# Mutating a minibinder against a CBS domain-containing protein

A tryptophan, its broad indole ring presented from a helix, marks the binding site on the target, a CBS domain-containing protein from Oxalobacteraceae. An 88-residue minibinder faces this site with a four-stranded sheet. All structures and outcomes here come from computational prediction and assessment of the interface, and none is measured.

Target sequence: MDKPISTLMSPDVTTVRADDTIEAVGATLRSSGLTFVPVVDAPGDTVLGIISAEDIVRFEGAKRDPASVRAWEICSYKPVEVTADASACDVARLMVERQVHHVVVMDEDSLVGVVSSLDYVKEFIK

Starting binder: RSVAAEILDILRGNRPVLEGFERSIEIVRTGNIVSGAIKFKSESGNDLRIYFKADEEEGTIEINVIPKLSDDTIDALEELIEEVRSLQ

Here is the predicted structure of the unmutated complex.
């Protein structure tokens, strides 16, 4: 696994926008089968943060109206970010160290991909 | 006029008219969390977005600025947000 993370990443990234309602975010997660989604904002679809399926479950338990709450209100603002040329082995170590199941892959300020633990499993079974 | 100085004026209740700028400030309180979105848009279409969450019980704050600014500017904005929290 000593290769650039760009070879493992998912480059066609499903995102949601900062002003999307939690209702729309939840629908996106369910329809895509994703466990998390980056939240982007203008200009240039810059990453604000992420929302996980766990965040949606927590939100639903709080009995707030999902049509009236926006993604920027609940997203985590500090996702783990890596560059596309980062070593996949180093990124895996970082994920363990930070206890996260996903990272966003950046080229300067641009979101260029995402990586999950599943991407490593897929690579392992090739 | 720095963008940071304009933000300070707005947050402290000094809200000067900024000709040629569109802006919005939205602050939402949910329990102990105070969340805010500060958006500036010039007539030329330059956007600046500042998002923050302050946990009043834990005494912590998260902030993200779009597009990214220098570390010094981000530190100044974090200090400002702590100041706003103390005015509650």
């Amino acid at each position: 696994m000593d290769k650039p993370i760009s070879t493992l990443m998912s480059p066609d990234v499903t995102t949601v926008r900062a002003d999307d309602t939690i209702e729309a975010v939840g629908a996106t997660l369910r329809s895509s089968g994703l466990t998390f989604v980056p939240v982007v904002d203008a200009p240039g679809d810059t990453v604000l943060g992420i929302i996980s399926a766990e965040d949606i479950v927590r939100f639903e338990g709080a009995k707030r109206d999902p049509a009236s709450v926006r993604a920027w209100e609940i997203c985590s603002y500090k996702p783990v970010e890596v560059t596309a040329d980062a070593s996949a082995c180093d990124v895996a170590r970082l994920m363990v160290e930070r206890q996260v199941h996903h990272v966003v892959v950046m080229d300067e300020d641009s979101l260029v991909g995402v990586v999950s633990s599943l991407d490593y499993v897929k690579e392992f079974i090739k | 006029r720095s963008v940071a100085a304009e933000i300070l004026d707005i947050l402290r209740g000094n809200r000067p008219v900024l000709e040629g700028f569109e802006r919005s400030i939205e602050i939402v309180r949910t329990g102990n969390i105070v969340s805010g979105a500060i958006k500036f848009k010039s007539e030329s279409g330059n956007d600046l977005r500042i998002y923050f969450k302050a946990d009043e019980e834990e005494g912590t704050i998260e902030i993200n600025v779009i597009p990214k600014l220098s570390d010094d500017t981000i530190d100044a904005l974090e200090e400002l947000i702590e100041e706003v929290r103390s005015l509650q």

Each round mutates the incumbent, the best design so far. Mutations are always in the binder, and the residues they contact belong to the target.

## Round 1

Val28Tyr, Gly36Ser and Ile66Tyr come together. Val28 grazes target Trp72 and Glu73, Gly36 grazes Trp72, and Ile66, on strand 4, rests against Thr46 and Leu48. The trio is predicted to worsen binding greatly and is dropped. The binder can no longer be placed reliably. Added bulk may crowd the interface, but no single mutation can be blamed.

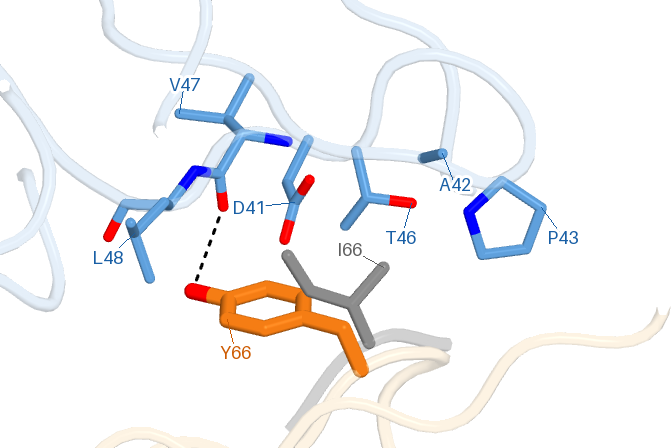
Ile66Tyr near target Asp41, Thr46 and Leu48, with the old side chain gray, the new one orange and target residues blue. Throughout, dashed lines are the polar contacts of just the one model drawn; the text counts only contacts that most of the models share.

## Round 2

Ile66Thr alone changes the residue lying against target Thr46 and Leu48. Relative to the incumbent, it is predicted to bind worse and is not kept. Its docking is uncertain, so no contacts can be assigned. Threonine keeps the β-branch but is smaller and polar, probably a poorer partner for leucine.

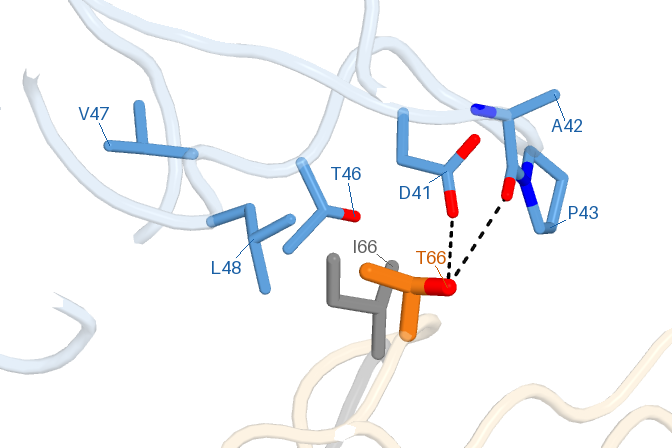
Ile66Thr near target Pro43, Thr46 and Leu48.

## Round 3

Arg49His and Lys53Arg both alter strand 3. Arg49 forms a salt bridge with target Asp41, while Lys53 hydrogen-bonds to the backbone of Glu73, Ile74 and Cys75 and leans on Tyr77. What the pair produces is tighter predicted binding, and both mutations are carried forward.

His49 stays against Asp41, now with a hydrogen bond. Arg53 bonds to the backbone of Trp72, Glu73 and Cys75 and lies along Ile74 and Tyr77. Binder Tyr51 also gains contact with target Ala18, and binder Ile66 with Asp41. Arginine's broad guanidinium may suit the carbonyls at the end of the target helix, although either mutation could account for the gain.

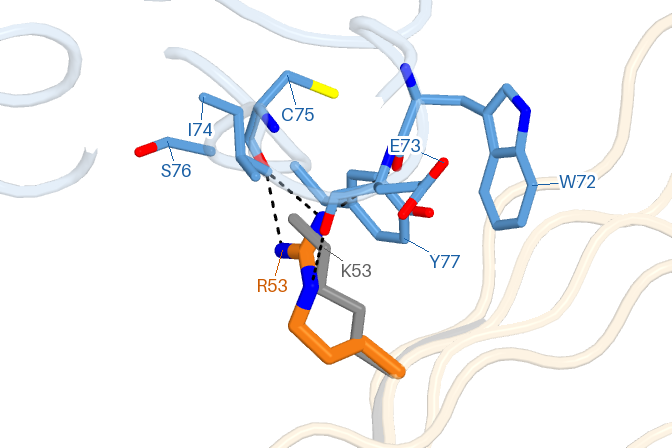
Lys53Arg beside target Trp72, Glu73, Ile74, Cys75 and Tyr77.

## Round 4

Gly36Ser is combined with Tyr51Leu. Gly36 only brushes target Trp72, whereas Tyr51, on strand 3, touches Ala18, Leu48, Trp72 and Tyr77 and hydrogen-bonds to Asp41. For this binder, the pair is predicted to hinder binding severely and is discarded. No dependable complex emerges. Leucine lacks both the ring and the hydroxyl, a plausible cause, though the serine may contribute.

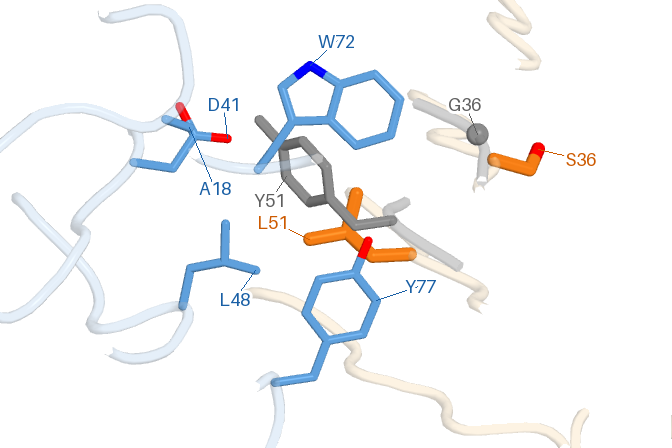
Tyr51Leu and Gly36Ser, with target Ala18, Asp41, Leu48, Trp72 and Tyr77.

## Round 5

The mutations are Val28Lys, Ala37Leu and Tyr51Asn. Val28 skims target Arg64, Trp72 and Glu73, Ala37 sits against Trp72, and Tyr51 lies amid Ala18, Asp41, Leu48, Trp72 and Tyr77. The prediction: a far worse binder, so the incumbent stays. The binding mode is unresolved. Asparagine may leave the tyrosine's space unfilled and leucine may crowd Trp72, but these effects cannot be separated.

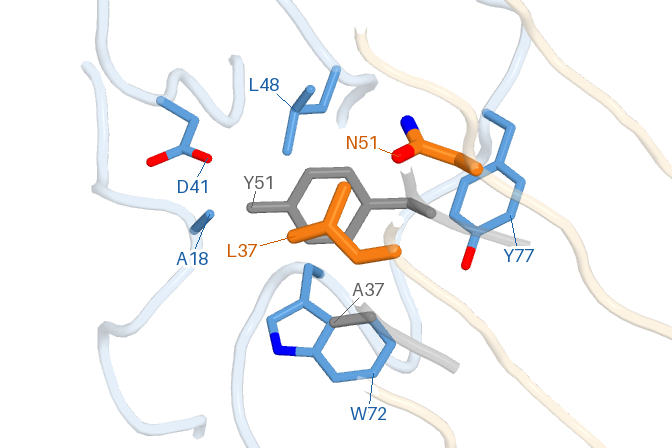
Tyr51Asn and Ala37Leu, with target Asp41, Leu48, Trp72 and Tyr77.

## Round 6

Consider Ile7Val, Lys39Arg and Lys41Ser. Lys39, on strand 2, forms a salt bridge with target Asp19, while binder Ile7 in helix 1 and Lys41 on strand 2 make no lasting target contact. The set improves predicted binding greatly, and all three mutations join the incumbent.

Arg39 keeps the salt bridge, and Val7 and Ser41 remain out of contact. Arginine may pair with the carboxylate more favorably, but the contacts do not explain so large a gain, and no mutation can be credited individually.

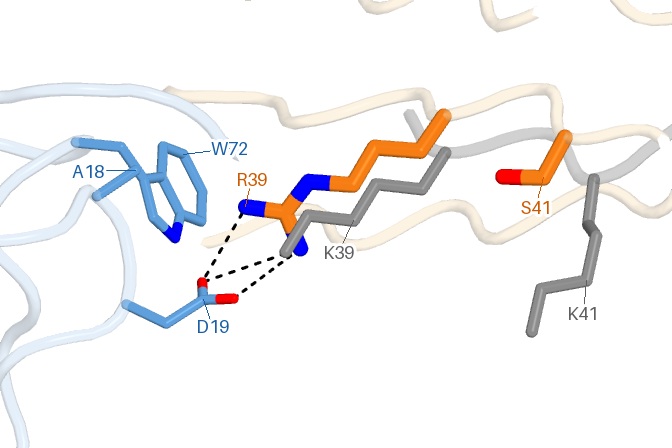
Lys39Arg and Lys41Ser, with target Ala18, Asp19 and Trp72.

## Round 7

Phe52Val and Arg53Met change neighbors on strand 3. Phe52 grazes target Tyr77, and Arg53 bonds to the backbone of Glu73 and Cys75 while touching Ile74 and Tyr77. Relative to the incumbent, the variant is predicted to bind far worse and is set aside.

Val52 still grazes Tyr77 and binder Pro67 meets target Pro43, but Met53 retains only the Tyr77 contact. The lost hydrogen bonds are a likely cause, though shrinking Phe52 could also disturb the binder's fold.

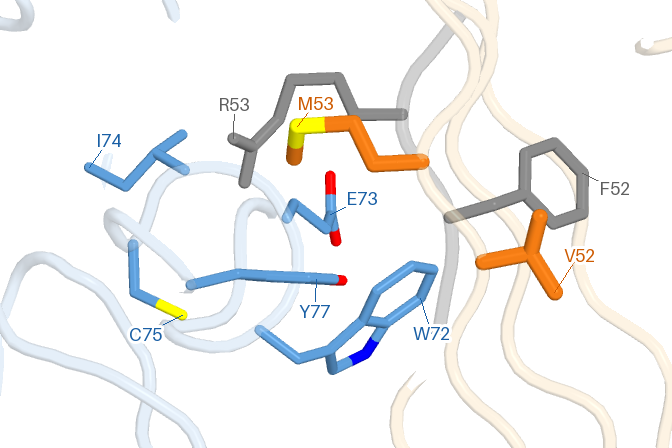
Arg53Met and Phe52Val beside target Glu73, Ile74, Cys75 and Tyr77.

## Round 8

Ile66Leu moves the branch point of a side chain touching target Asp41, Thr46 and Leu48. What it produces is weaker predicted binding, so isoleucine stays. Leu66 keeps Asp41 and Leu48 but trades Thr46 for Pro43. The two residues are equal in size and similarly hydrophobic, which suggests that shape matters here.

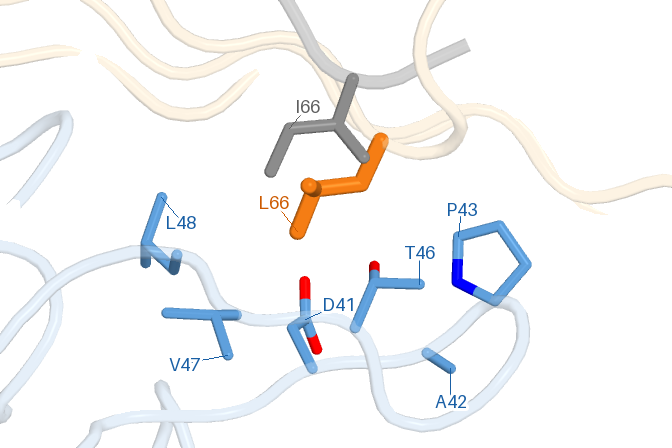
Ile66Leu among target Asp41, Pro43, Thr46 and Leu48.

## Round 9

Tyr51Phe removes the hydroxyl from a residue that hydrogen-bonds to target Asp41 and nestles against Leu48, Trp72 and Tyr77. For this binder, the mutation is predicted to hinder binding severely and is not retained.

Phe51 preserves the ring contacts and touches Ala18, but cannot hydrogen-bond to Asp41. This single change points to the hydroxyl as essential, perhaps because a carboxylate covered by the binder needs a polar partner.

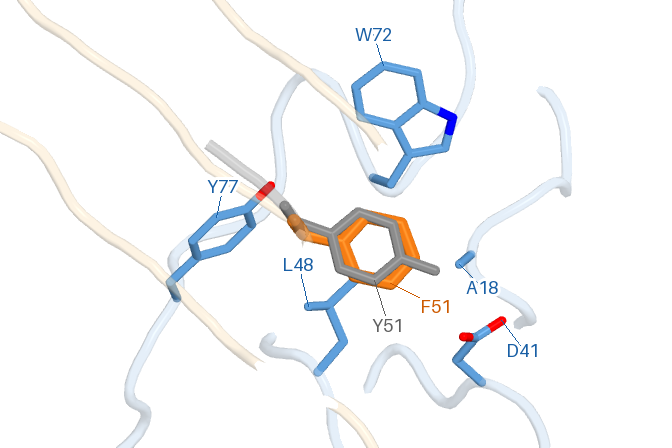
Tyr51Phe among target Ala18, Asp41, Leu48, Trp72 and Tyr77.

## Round 10

Glu62Leu and Ile63Leu alter strand 4, where Glu62 lies against target Tyr77 and Ile63 just reaches it. The prediction: a far worse binder, and neither mutation is kept. Leu62 only grazes Tyr77, and Leu63 grazes Lys78. A looser hold on Tyr77 may contribute, but these modest shifts do not fully explain the loss.

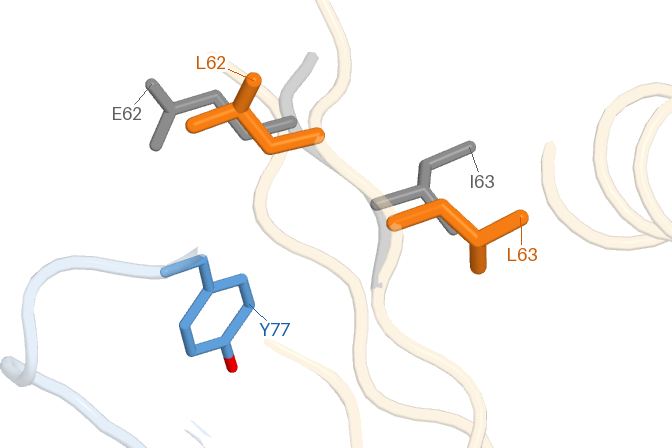
Glu62Leu and Ile63Leu beside target Tyr77.

## Round 11

Consider Ala37Trp, Phe52Met and Ile66Met. Ala37 abuts target Trp72, Phe52 brushes Tyr77, and Ile66 touches Asp41, Thr46 and Leu48. Together they are predicted to worsen binding greatly, leaving the incumbent in place. The model finds no convincing arrangement of the chains. A tryptophan may not fit where alanine already meets Trp72, though either methionine could also be responsible.

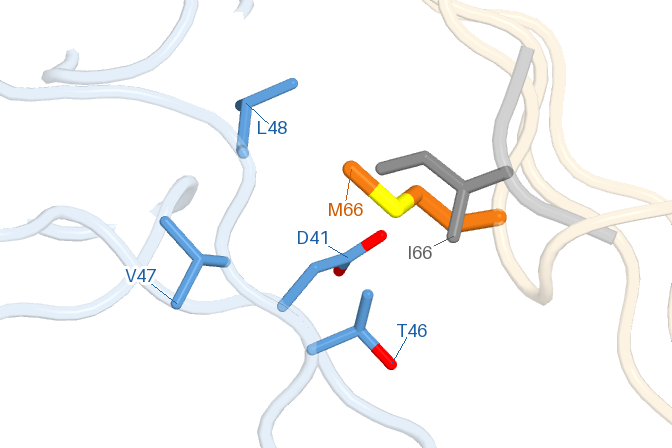
Ile66Met near target Asp41, Thr46 and Leu48.

## Round 12

Arg39Leu and Glu62Lys replace the binder's salt-bridge partner for target Asp19 and a residue resting on Tyr77. Relative to the incumbent, the pair is predicted to bind far worse and is dropped.

Leu39 makes no persistent contact, and Lys62 scarcely reaches Tyr77. Binder Thr30 loses its packing with target Arg64, binder Asn64 loses its packing with Tyr77, and binder Glu26 comes near the like-charged target Glu73. The missing salt bridge is a plausible cause, as is a lysine placed near target Lys78.

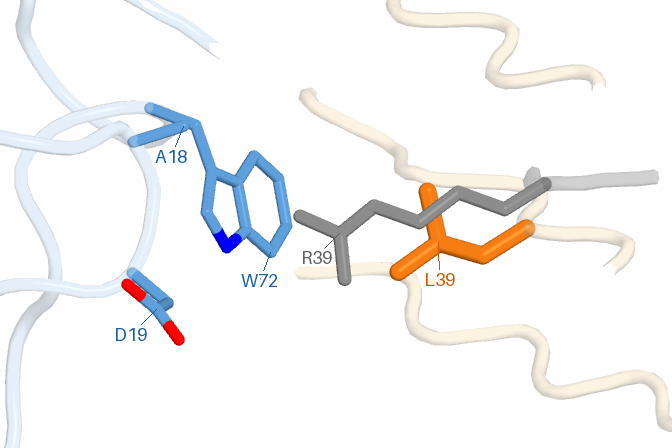
Arg39Leu near target Ala18, Asp19 and Trp72.

## Round 13

Thr30Val changes a strand 1 residue that touches and hydrogen-bonds to target Arg64. What it produces is weaker predicted binding, so threonine stays. Val30 has nearly the same shape but only skims Arg64, suggesting that the hydroxyl holds this contact together.

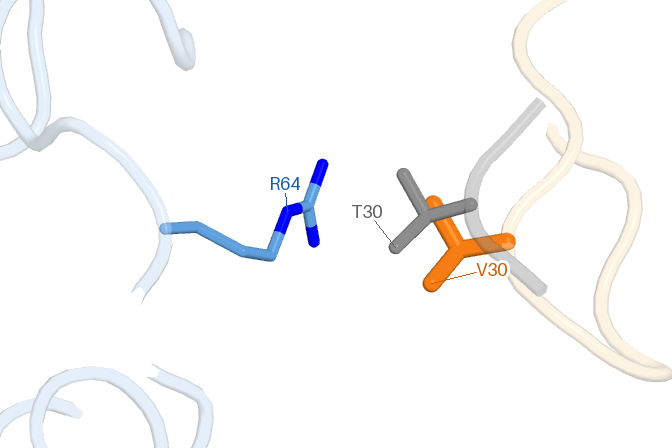
Thr30Val beside target Arg64.

## Round 14

Ile66Ala trims the side chain that meets target Asp41, Thr46 and Leu48. For this binder, it is predicted to hinder binding and is not adopted.

Ala66 touches Asp41, Pro43 and Thr46 but not Leu48. Binder His49 and Pro67 reach target Pro43, and binder Lys68 forms a salt bridge with target Glu81, without making up the loss. Taken with threonine and leucine, this suggests that isoleucine's combination of shape and nonpolar bulk fits best.

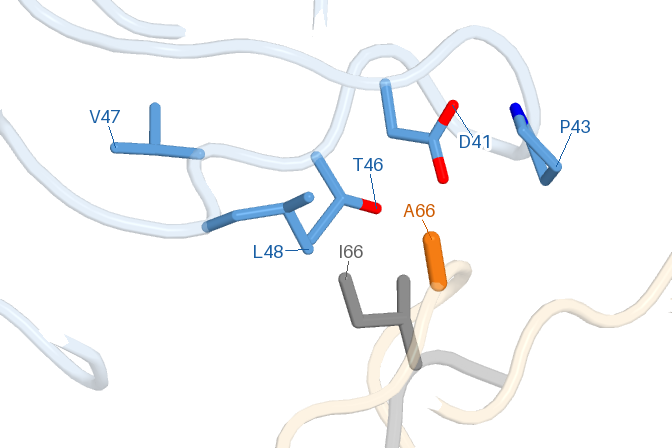
Ile66Ala among target Asp41, Pro43, Thr46 and Leu48.

## Round 15

Asn64Val alters a strand 4 residue that lies against target Leu48 and Tyr77 and hydrogen-bonds to the backbone of both. The prediction: a better binder, which becomes the incumbent.

Val64 gives up those bonds but contacts Leu48, Tyr77 and Lys78. The backbone of binder Ile63 gains a hydrogen bond to Lys78, while binder Ile66 leaves Leu48. Valine favors strands and probably suits the nonpolar surface between Leu48 and Tyr77 better than an amide does.

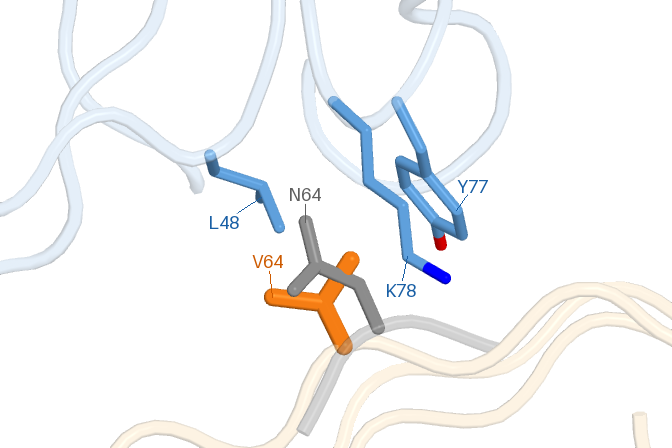
Asn64Val beside target Leu48, Tyr77 and Lys78.

## Round 16

Consider Arg53Met on its own. Arg53 bonds to the backbone of target Trp72, Glu73 and Cys75 and lies along Ile74 and Tyr77. The mutation is predicted to worsen binding greatly, and arginine is retained.

Met53 keeps the Ile74 and Tyr77 contacts but loses the hydrogen bonds. Binder Ser35 gains a bond to the Glu73 backbone and Pro67 meets Pro43, while binder Val28 leaves Trp72 and Gln88 releases Lys78. As round 7 suggested, this site seems to need a hydrogen-bond donor as well as a long side chain.

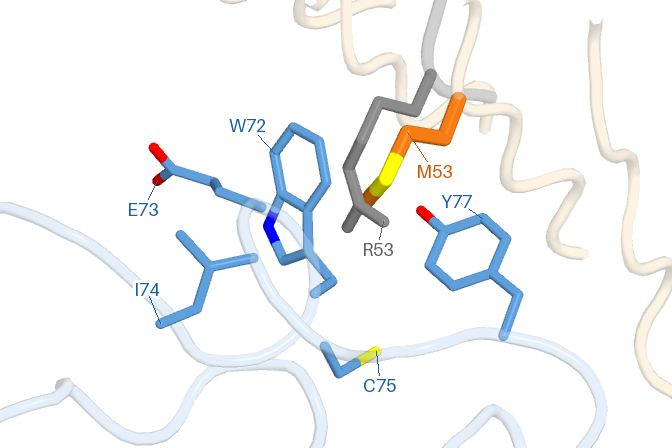
Arg53Met beside target Trp72, Glu73, Ile74, Cys75 and Tyr77.

## The resulting design

The best design overall is that of round 15, carrying Ile7Val, Lys39Arg, Lys41Ser, Arg49His, Lys53Arg and Asn64Val. Its interface is modelled with confidence, and it is predicted to bind far better than the starting design.

Final binder: RSVAAEVLDILRGNRPVLEGFERSIEIVRTGNIVSGAIRFSSESGNDLHIYFRADEEEGTIEIVVIPKLSDDTIDALEELIEEVRSLQ

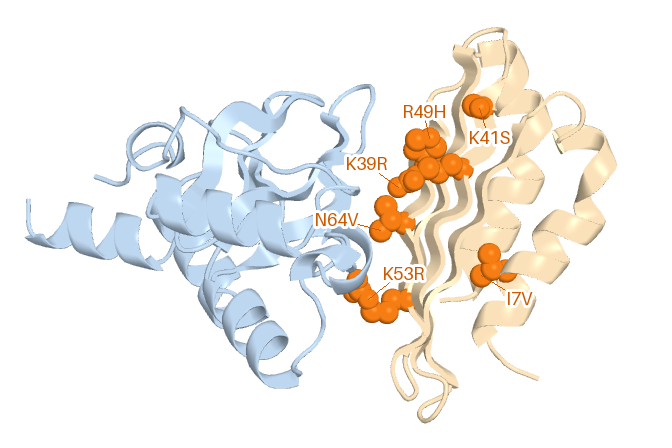
The whole final complex, with the target pale blue, the binder pale orange and side chains that differ from the start as orange spheres.

## What the target wants

The predictions favor a sheet that covers target Leu48, Trp72 and Tyr77 while satisfying the polar groups around them. Binder position 51 needs tyrosine, with its ring among the nonpolar residues and its hydroxyl on target Asp41. Position 53 favors arginine, donating hydrogen bonds to the backbone around target Glu73, and position 30 favors threonine, facing target Arg64. On strand 4, the β-branched nonpolar residues Val64 and Ile66 fare best. Binder Arg39, opposite target Asp19, and His49, opposite target Asp41, are also favored, though each arrives alongside other mutations.

The predictions argue against removing the polar groups at binder positions 30, 51 and 53, or replacing Ile66 with threonine, leucine or alanine. Evidence from combined mutations, which is less certain, also discourages enlarging positions 28, 36 and 37 near target Trp72, removing the charge at 39, or replacing Glu62 beside target Tyr77.